Side-chain substitutions in a nanobody designed against a PqqD family protein

The starting design was a 123-residue nanobody that lay with its CDR3 loop along a strand and across the adjoining helices of its target, a PqqD family protein from Nocardioides. All structures and binding outcomes here were computed, and none was tested experimentally.

Target sequence: MTTYAIADDIAWVSREELDAGGLPVAYVAPLPHGPAVVLEGSACLVWLLVAQGGTLEEIVEEAAELAGLAPSEVAADVEVLLTDLVAMGVVRTQ

Starting nanobody sequence: QVQLVESGGGLAKPGGSLRLSCVATGTIPRIISMGWYRQAPGKDRELVAEITSSGTIDYADSVKGRFTISRDDAKNAVYLQMSDLKSEDTAVYYCNIWLLVIHGPFGYLREYWGQGTRVTVSS

Modelled complex:
Amino acid sequence: MTTYAIADDIAWVSREELDAGGLPVAYVAPLPHGPAVVLEGSACLVWLLVAQGGTLEEIVEEAAELAGLAPSEVAADVEVLLTDLVAMGVVRTQ
Amino acid sequence: QVQLVESGGGLAKPGGSLRLSCVATGTIPRIISMGWYRQAPGKDRELVAEITSSGTIDYADSVKGRFTISRDDAKNAVYLQMSDLKSEDTAVYYCNIWLLVIHGPFGYLREYWGQGTRVTVSS
Repeated sequence: MTTYAIADDIAWVSREELDAGGLPVAYVAPLPHGPAVVLEGSACLVWLLVAQGGTLEEIVEEAAELAGLAPSEVAADVEVLLTDLVAMGVVRTQ
Repeated sequence: QVQLVESGGGLAKPGGSLRLSCVATGTIPRIISMGWYRQAPGKDRELVAEITSSGTIDYADSVKGRFTISRDDAKNAVYLQMSDLKSEDTAVYYCNIWLLVIHGPFGYLREYWGQGTRVTVSS
């Protein structure tokens, strides 16, 4: 069973207050000086779900609920996003 | 994957000119901004110039009036025309781009850095 989690040596901070300028956002960077990633809105929420750890199915179900969509409507896009984050080295599989 | 190819660095005398180029190649999502940073030995990396997809330009105070940033959207390229070069311009110059990637309802911004091109200004 494959789970997703934040990779080692990643600095990040999130802002989840919509009143502070709109949608939630996460700022993510590999240490010590890696290229940054800024995850906005629903992508920030997926990042936070990854921070909790989980399987693709678990993340898809929660992301769909938060986006107000059916799991089948977002599953492929969630998988592509996670694949991007793994390829960038900010997310790992375990 | 996106690759940045930088060129145009080298040795110049004070008062001289150089033109840096950076071309993004590969499968390139929407480019939000392109720019140049520099890092002199023992110093922090600093912004030199940035140009957004809307055409907004920002320059460091130390280079205003001497450097000009421009872009060629057809080539996914950004250029830095450096004139009236000074010894304090000596640094490694890094191309920097920000890309917007969208997968259905999920969007994120991703930064890419070039490997750097050295500029040396000495008499």

Numbering runs sequentially along each chain, without an antibody scheme. Nanobody Gly107, Leu109 and Glu111 formed backbone hydrogen bonds with target Glu40, Val38 and Ala36, respectively. Nanobody Phe106 lay against the target's helices, while His103 and Tyr108 hydrogen-bonded to target Asp84. Each mutant was made from the current lead, initially this design, and compared with it.

Changing tyrosine 108 to histidine in CDR3 was predicted to diminish binding sharply. The tyrosine had rested against target Val37, Leu39, Leu81, Asp84 and Met88, and the mutant could not be placed reliably. A smaller, more polar ring probably suited this largely hydrophobic patch poorly.

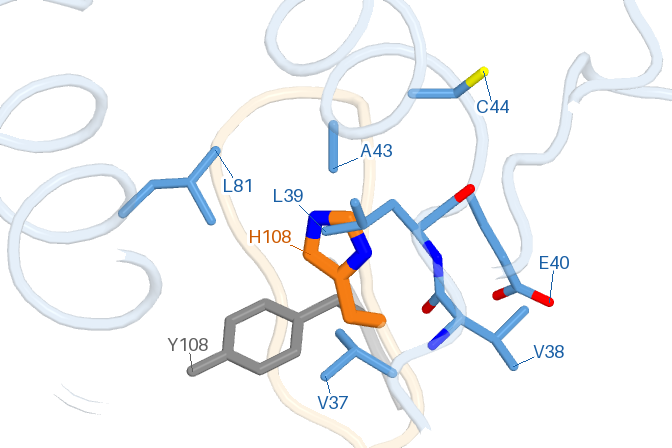
Tyrosine 108 (old side chain, gray) to histidine (new, orange), overlaid on the earlier pose, with target residues including Val37, Leu39 and Leu81 in blue. The close-ups each come from a single predicted structure, whose polar contacts are dashed; a bond that most other predictions lack is treated as absent in the text.

The mutant changing phenylalanine 106 to proline was far less likely to bind, by the model. Phe106 had filled a site lined by target Ser42, Ala43, Val46, Val74, Asp77, Val78 and Leu81. No dependable pose remained, perhaps because proline is too short for the site and constrains the backbone.

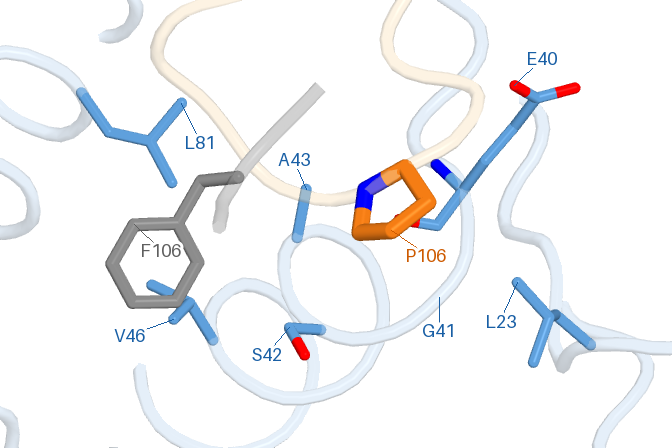
Phenylalanine 106 to proline, overlaid on the earlier pose, with target Ser42, Ala43, Val46 and Leu81.

Substituting phenylalanine 106 to methionine was also predicted to diminish binding greatly, leaving the pose uncertain. Methionine is hydrophobic but flexible, which suggested that the site preferred a broad, rigid ring.

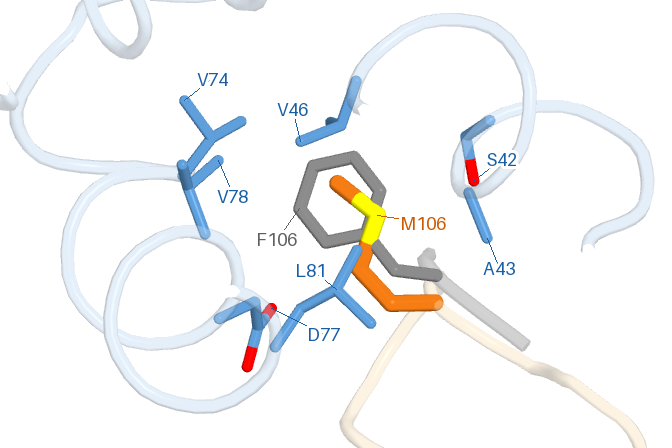
Phenylalanine 106 to methionine, with target Ala43, Val46, Val78 and Leu81.

Changing leucine 100 to arginine in CDR3 was predicted to boost binding greatly. The leucine had made no lasting target contact, whereas the long, positively charged arginine formed a salt bridge with target Glu40, the likely source of the gain. This mutant became the current lead.

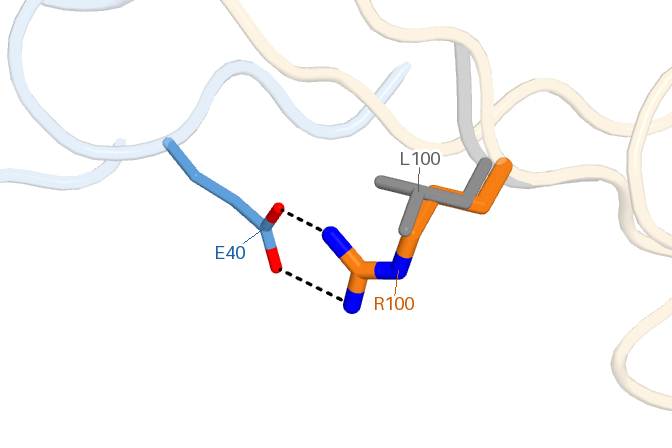
Leucine 100 to arginine, with target Glu40.

The next mutant combined tryptophan 98 to phenylalanine, glycine 107 to leucine and leucine 109 to glutamine, and was less likely to bind, by the model. The smaller ring at 98 kept target Ala36 but lost Val38. Leu107 and Gln109 preserved the backbone pairing and added side-chain contacts with target Glu40, and nanobody Arg110 gained a salt bridge with target Asp84. However, nanobody His103 lost its hydrogen bond to Asp84 and Tyr108 left target Met88. These losses may have outweighed the gains, though no single substitution could be blamed.

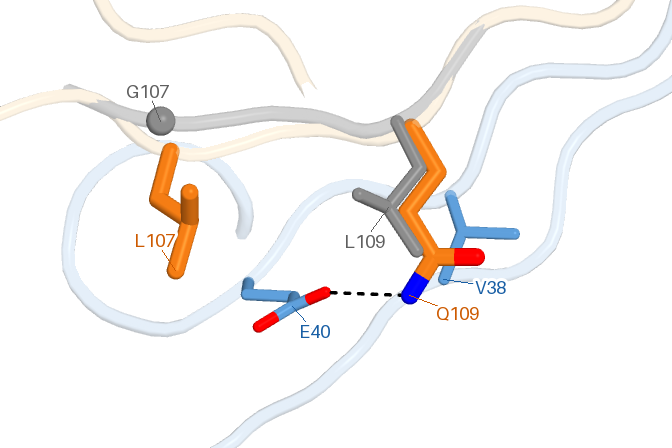
Leucine 109 to glutamine and glycine 107 to leucine, with target Val38 and Glu40.

Together, arginine 100 to lysine, glycine 107 to serine and tyrosine 108 to leucine left predicted binding about the same. Lysine retained the salt bridge to target Glu40, and serine added a hydrogen bond to it. Leu108 still covered target Val37, Leu39 and Met88 but gave up Leu81 and Asp84, against which nanobody His103 now packed. A nonaromatic hydrophobic residue thus seemed tolerable at 108 in this combination. The current lead was retained.

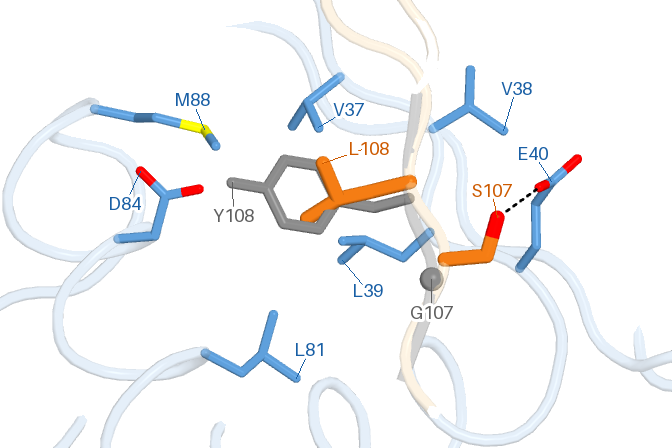
Tyrosine 108 to leucine and glycine 107 to serine, with target Val37, Leu39, Glu40 and Met88.

Pairing arginine 100 to isoleucine with glycine 107 to asparagine was predicted to diminish binding. The salt bridge to target Glu40 disappeared, and a new hydrogen bond from Asn107 to that glutamate apparently did not make up for it.

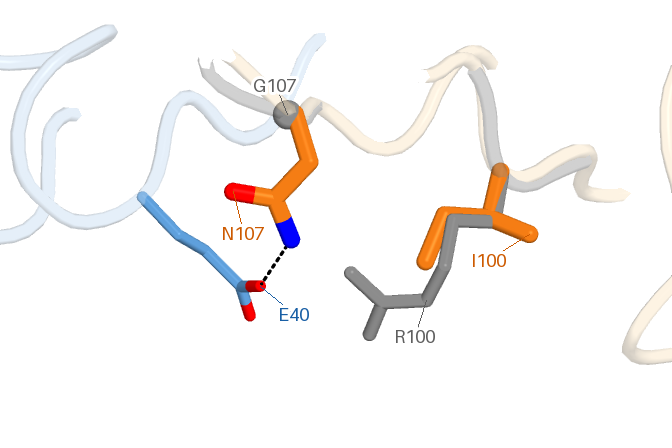
Glycine 107 to asparagine and arginine 100 to isoleucine, with target Glu40.

Changing phenylalanine 106 to glutamine made the nanobody much less likely to bind, by the model, and gave no trustworthy pose. A flexible, polar amide was probably a poor replacement for the ring against target Ala43, Val46, Val78 and Leu81.

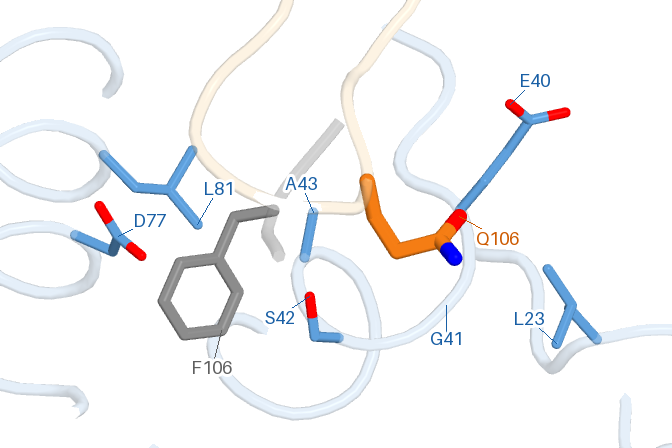
Phenylalanine 106 to glutamine, with target Ser42, Ala43, Asp77 and Leu81.

Glycine 104 to threonine with tyrosine 108 to glutamate was predicted to diminish binding severely, and the complex could not be modelled with confidence. Gly104 had only grazed target Asp77. Glutamate at 108 would bring a negative charge to a hydrophobic patch beside target Asp84, a plausible cause, although threonine might also have distorted the loop.

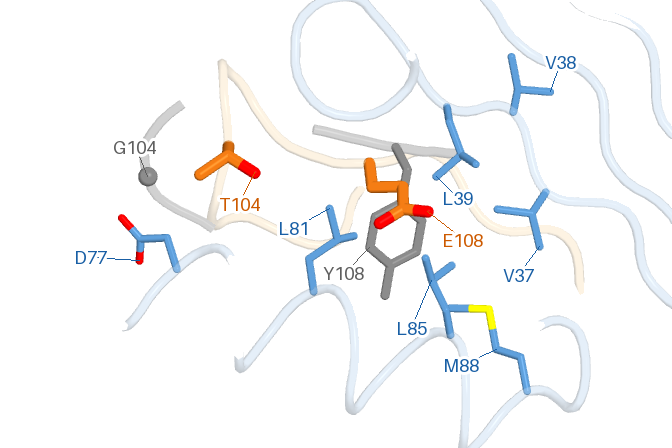
Tyrosine 108 to glutamate and glycine 104 to threonine, overlaid on the earlier pose, with target Val37, Leu39, Asp77 and Leu81.

A mutant carrying arginine 100 to histidine, glycine 107 to arginine and tyrosine 108 to glycine was far less likely to bind, by the model. It had no reliable pose. Histidine is short and usually neutral, making it a doubtful partner for target Glu40, and glycine offered no side chain to cover target Val37, Leu39 and Met88. Either could have contributed, as could the added bulk at 107.

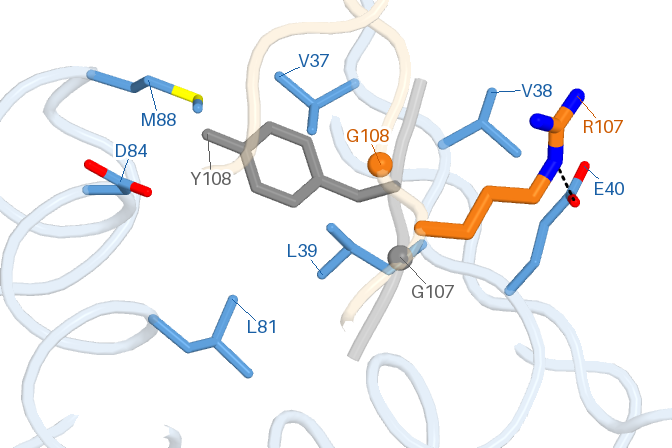
Tyrosine 108 to glycine and glycine 107 to arginine, with target Val37, Leu39, Glu40 and Met88.

Valine 101 to isoleucine, isoleucine 102 to valine and arginine 110 to alanine were jointly predicted to boost binding. Position 101 still only brushed target Asp84, and 102 still had no stable contact. Arg110 had packed against target Met88, whereas alanine lightly touched Met88 and Ala36, and nanobody Tyr108 lost contact with target Val37. The contacts did not explain the gain. All three substitutions entered the current lead.

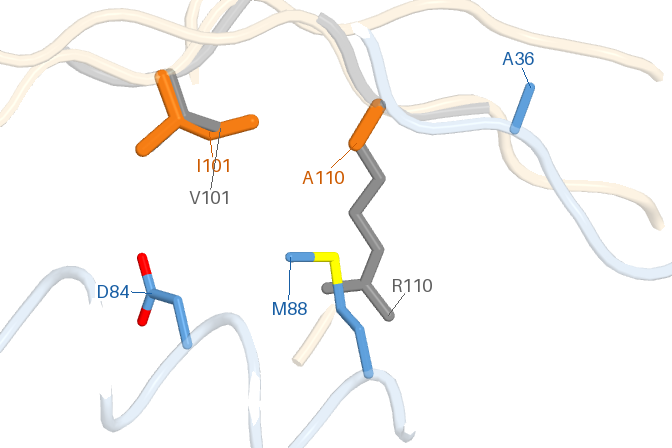
Arginine 110 to alanine and valine 101 to isoleucine, with target Ala36, Asp84 and Met88.

Combining arginine 100 to leucine with alanine 110 to histidine was predicted to diminish binding greatly. The salt bridge to target Glu40 was lost. His110 packed against target Val37 and Met88, and nanobody Tyr108 regained Val37, but Trp113 in the nanobody framework came away from target Pro35.

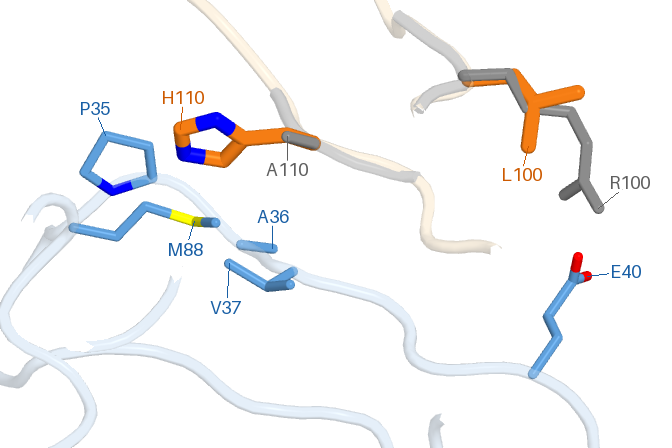
Alanine 110 to histidine and arginine 100 to leucine, with target Pro35, Val37, Glu40 and Met88.

With arginine 100 to leucine alone, the nanobody was less likely to bind, by the model. Only the salt bridge to target Glu40 was lost, supporting its value. The drop was smaller than in the preceding mutant, implying that His110 had carried a further cost despite its extra packing.

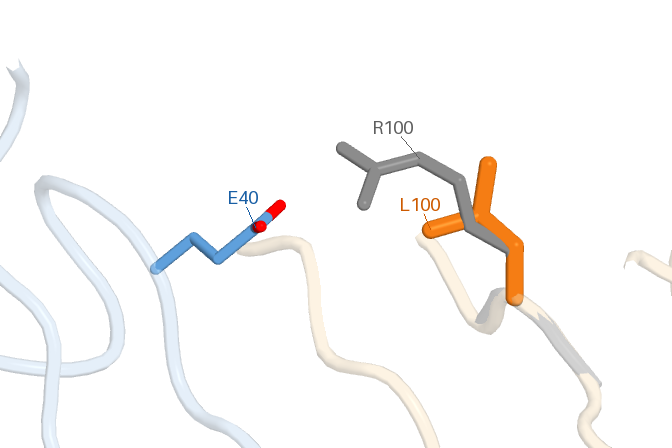
Arginine 100 to leucine, with target Glu40.

Isoleucine 32 to aspartate in CDR1, together with tyrosine 112 to lysine in CDR3, made the nanobody more likely to bind, by the model. Neither new side chain held a target contact, and the faint touch of Tyr112 on target Met88 vanished. Both put charged groups in place of largely hydrophobic ones, but the contacts offered no reason for the improvement. Both were carried into the current lead.

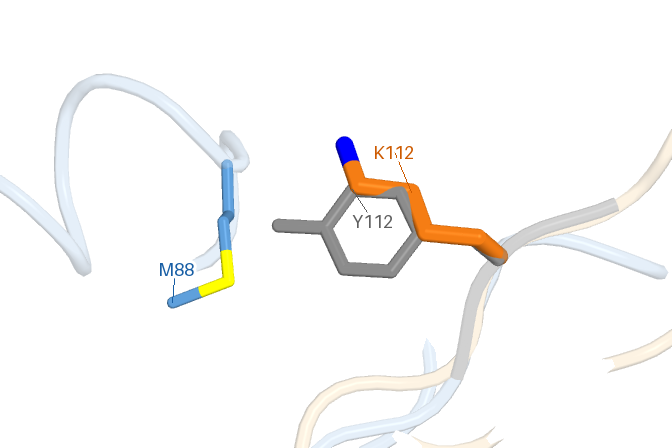
Tyrosine 112 to lysine, with target Met88.

Glycine 104 to serine, leucine 109 to phenylalanine and glutamate 111 to glutamine were together predicted to diminish binding. Ser104 still skimmed target Asp77, Gln111 preserved the contacts with target Pro35 and Ala36, and Phe109 kept target Val38 while adding packing on Glu40. With no contact lost, the cause was unclear.

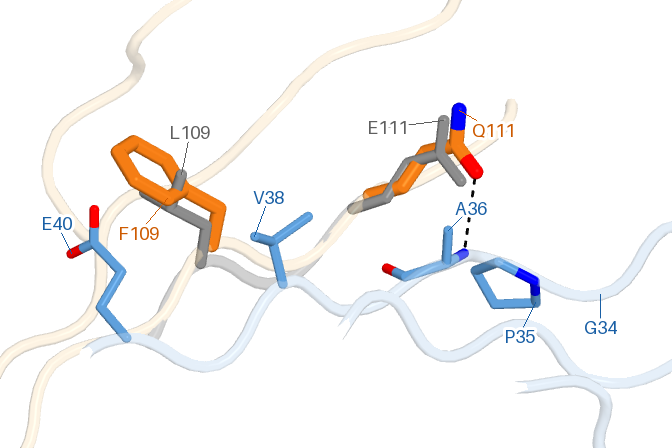
Glutamate 111 to glutamine and leucine 109 to phenylalanine, with target Pro35, Ala36, Val38 and Glu40.

The mutant with proline 105 to histidine, phenylalanine 106 to isoleucine and tyrosine 108 to phenylalanine was much less likely to bind, by the model. His105 traded packing on target Asp77 for hydrogen bonds to Asp77 and Ser42. Ile106 no longer reached target Ser42 or Val46, and Phe108 kept its packing but lacked the hydroxyl that had bonded to target Asp84. Nanobody Gly107 also lost its backbone bond to target Glu40. Poorer filling at 106 would fit the earlier mutants there, but was not isolated here.

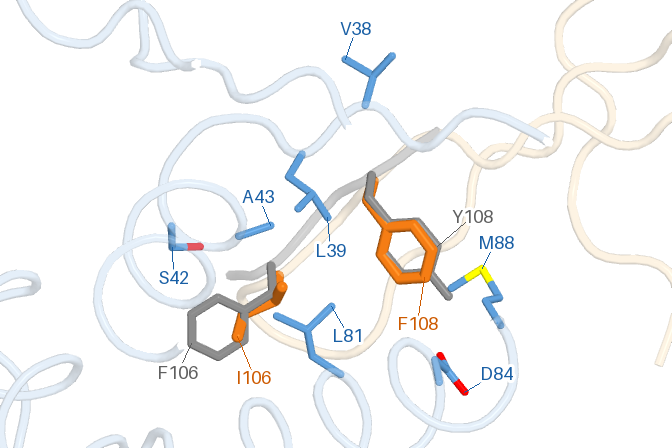
Phenylalanine 106 to isoleucine and tyrosine 108 to phenylalanine, with target Ser42, Ala43, Leu81 and Asp84.

The best design overall differed from the start by Asp32, Arg100, Ile101, Val102, Ala110 and Lys112. By the model, it was far more likely to bind, and its interface was predicted with confidence.

Final nanobody sequence: QVQLVESGGGLAKPGGSLRLSCVATGTIPRIDSMGWYRQAPGKDRELVAEITSSGTIDYADSVKGRFTISRDDAKNAVYLQMSDLKSEDTAVYYCNIWLRIVHGPFGYLAEKWGQGTRVTVSS

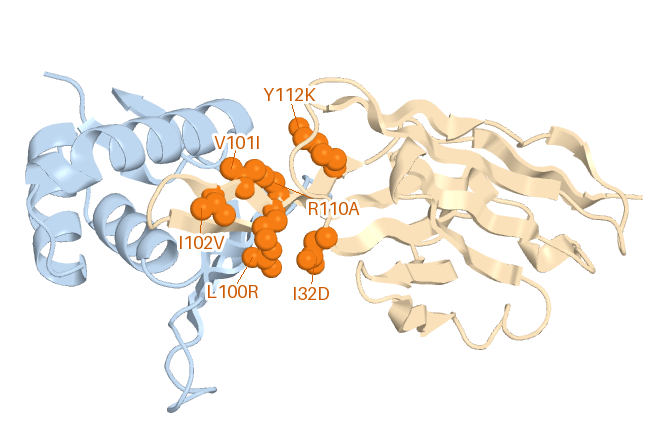
The whole final complex, with the target pale blue, the nanobody pale orange and the substituted side chains as orange spheres.

The predictions favored a CDR3 that paired its backbone with target Ala36, Val38 and Glu40 through positions 111, 109 and 107, and anchored hydrophobic side chains beside that strand. They favored phenylalanine at nanobody position 106, among target Ala43, Val46, Val78 and Leu81, and a sizeable hydrophobic residue at 108, either tyrosine bonding to target Asp84 or, in one combination, leucine. Position 100 called for a long, positive side chain reaching target Glu40, namely arginine or possibly lysine. The best design also kept Trp98 on target Val38 and His103 on target Asp84. The predictions argued against replacing Phe106, placing polar or very small residues at 108, leaving 100 uncharged, or putting histidine at 110. Extra hydrogen bonds or packing did not by themselves signal better predicted binding.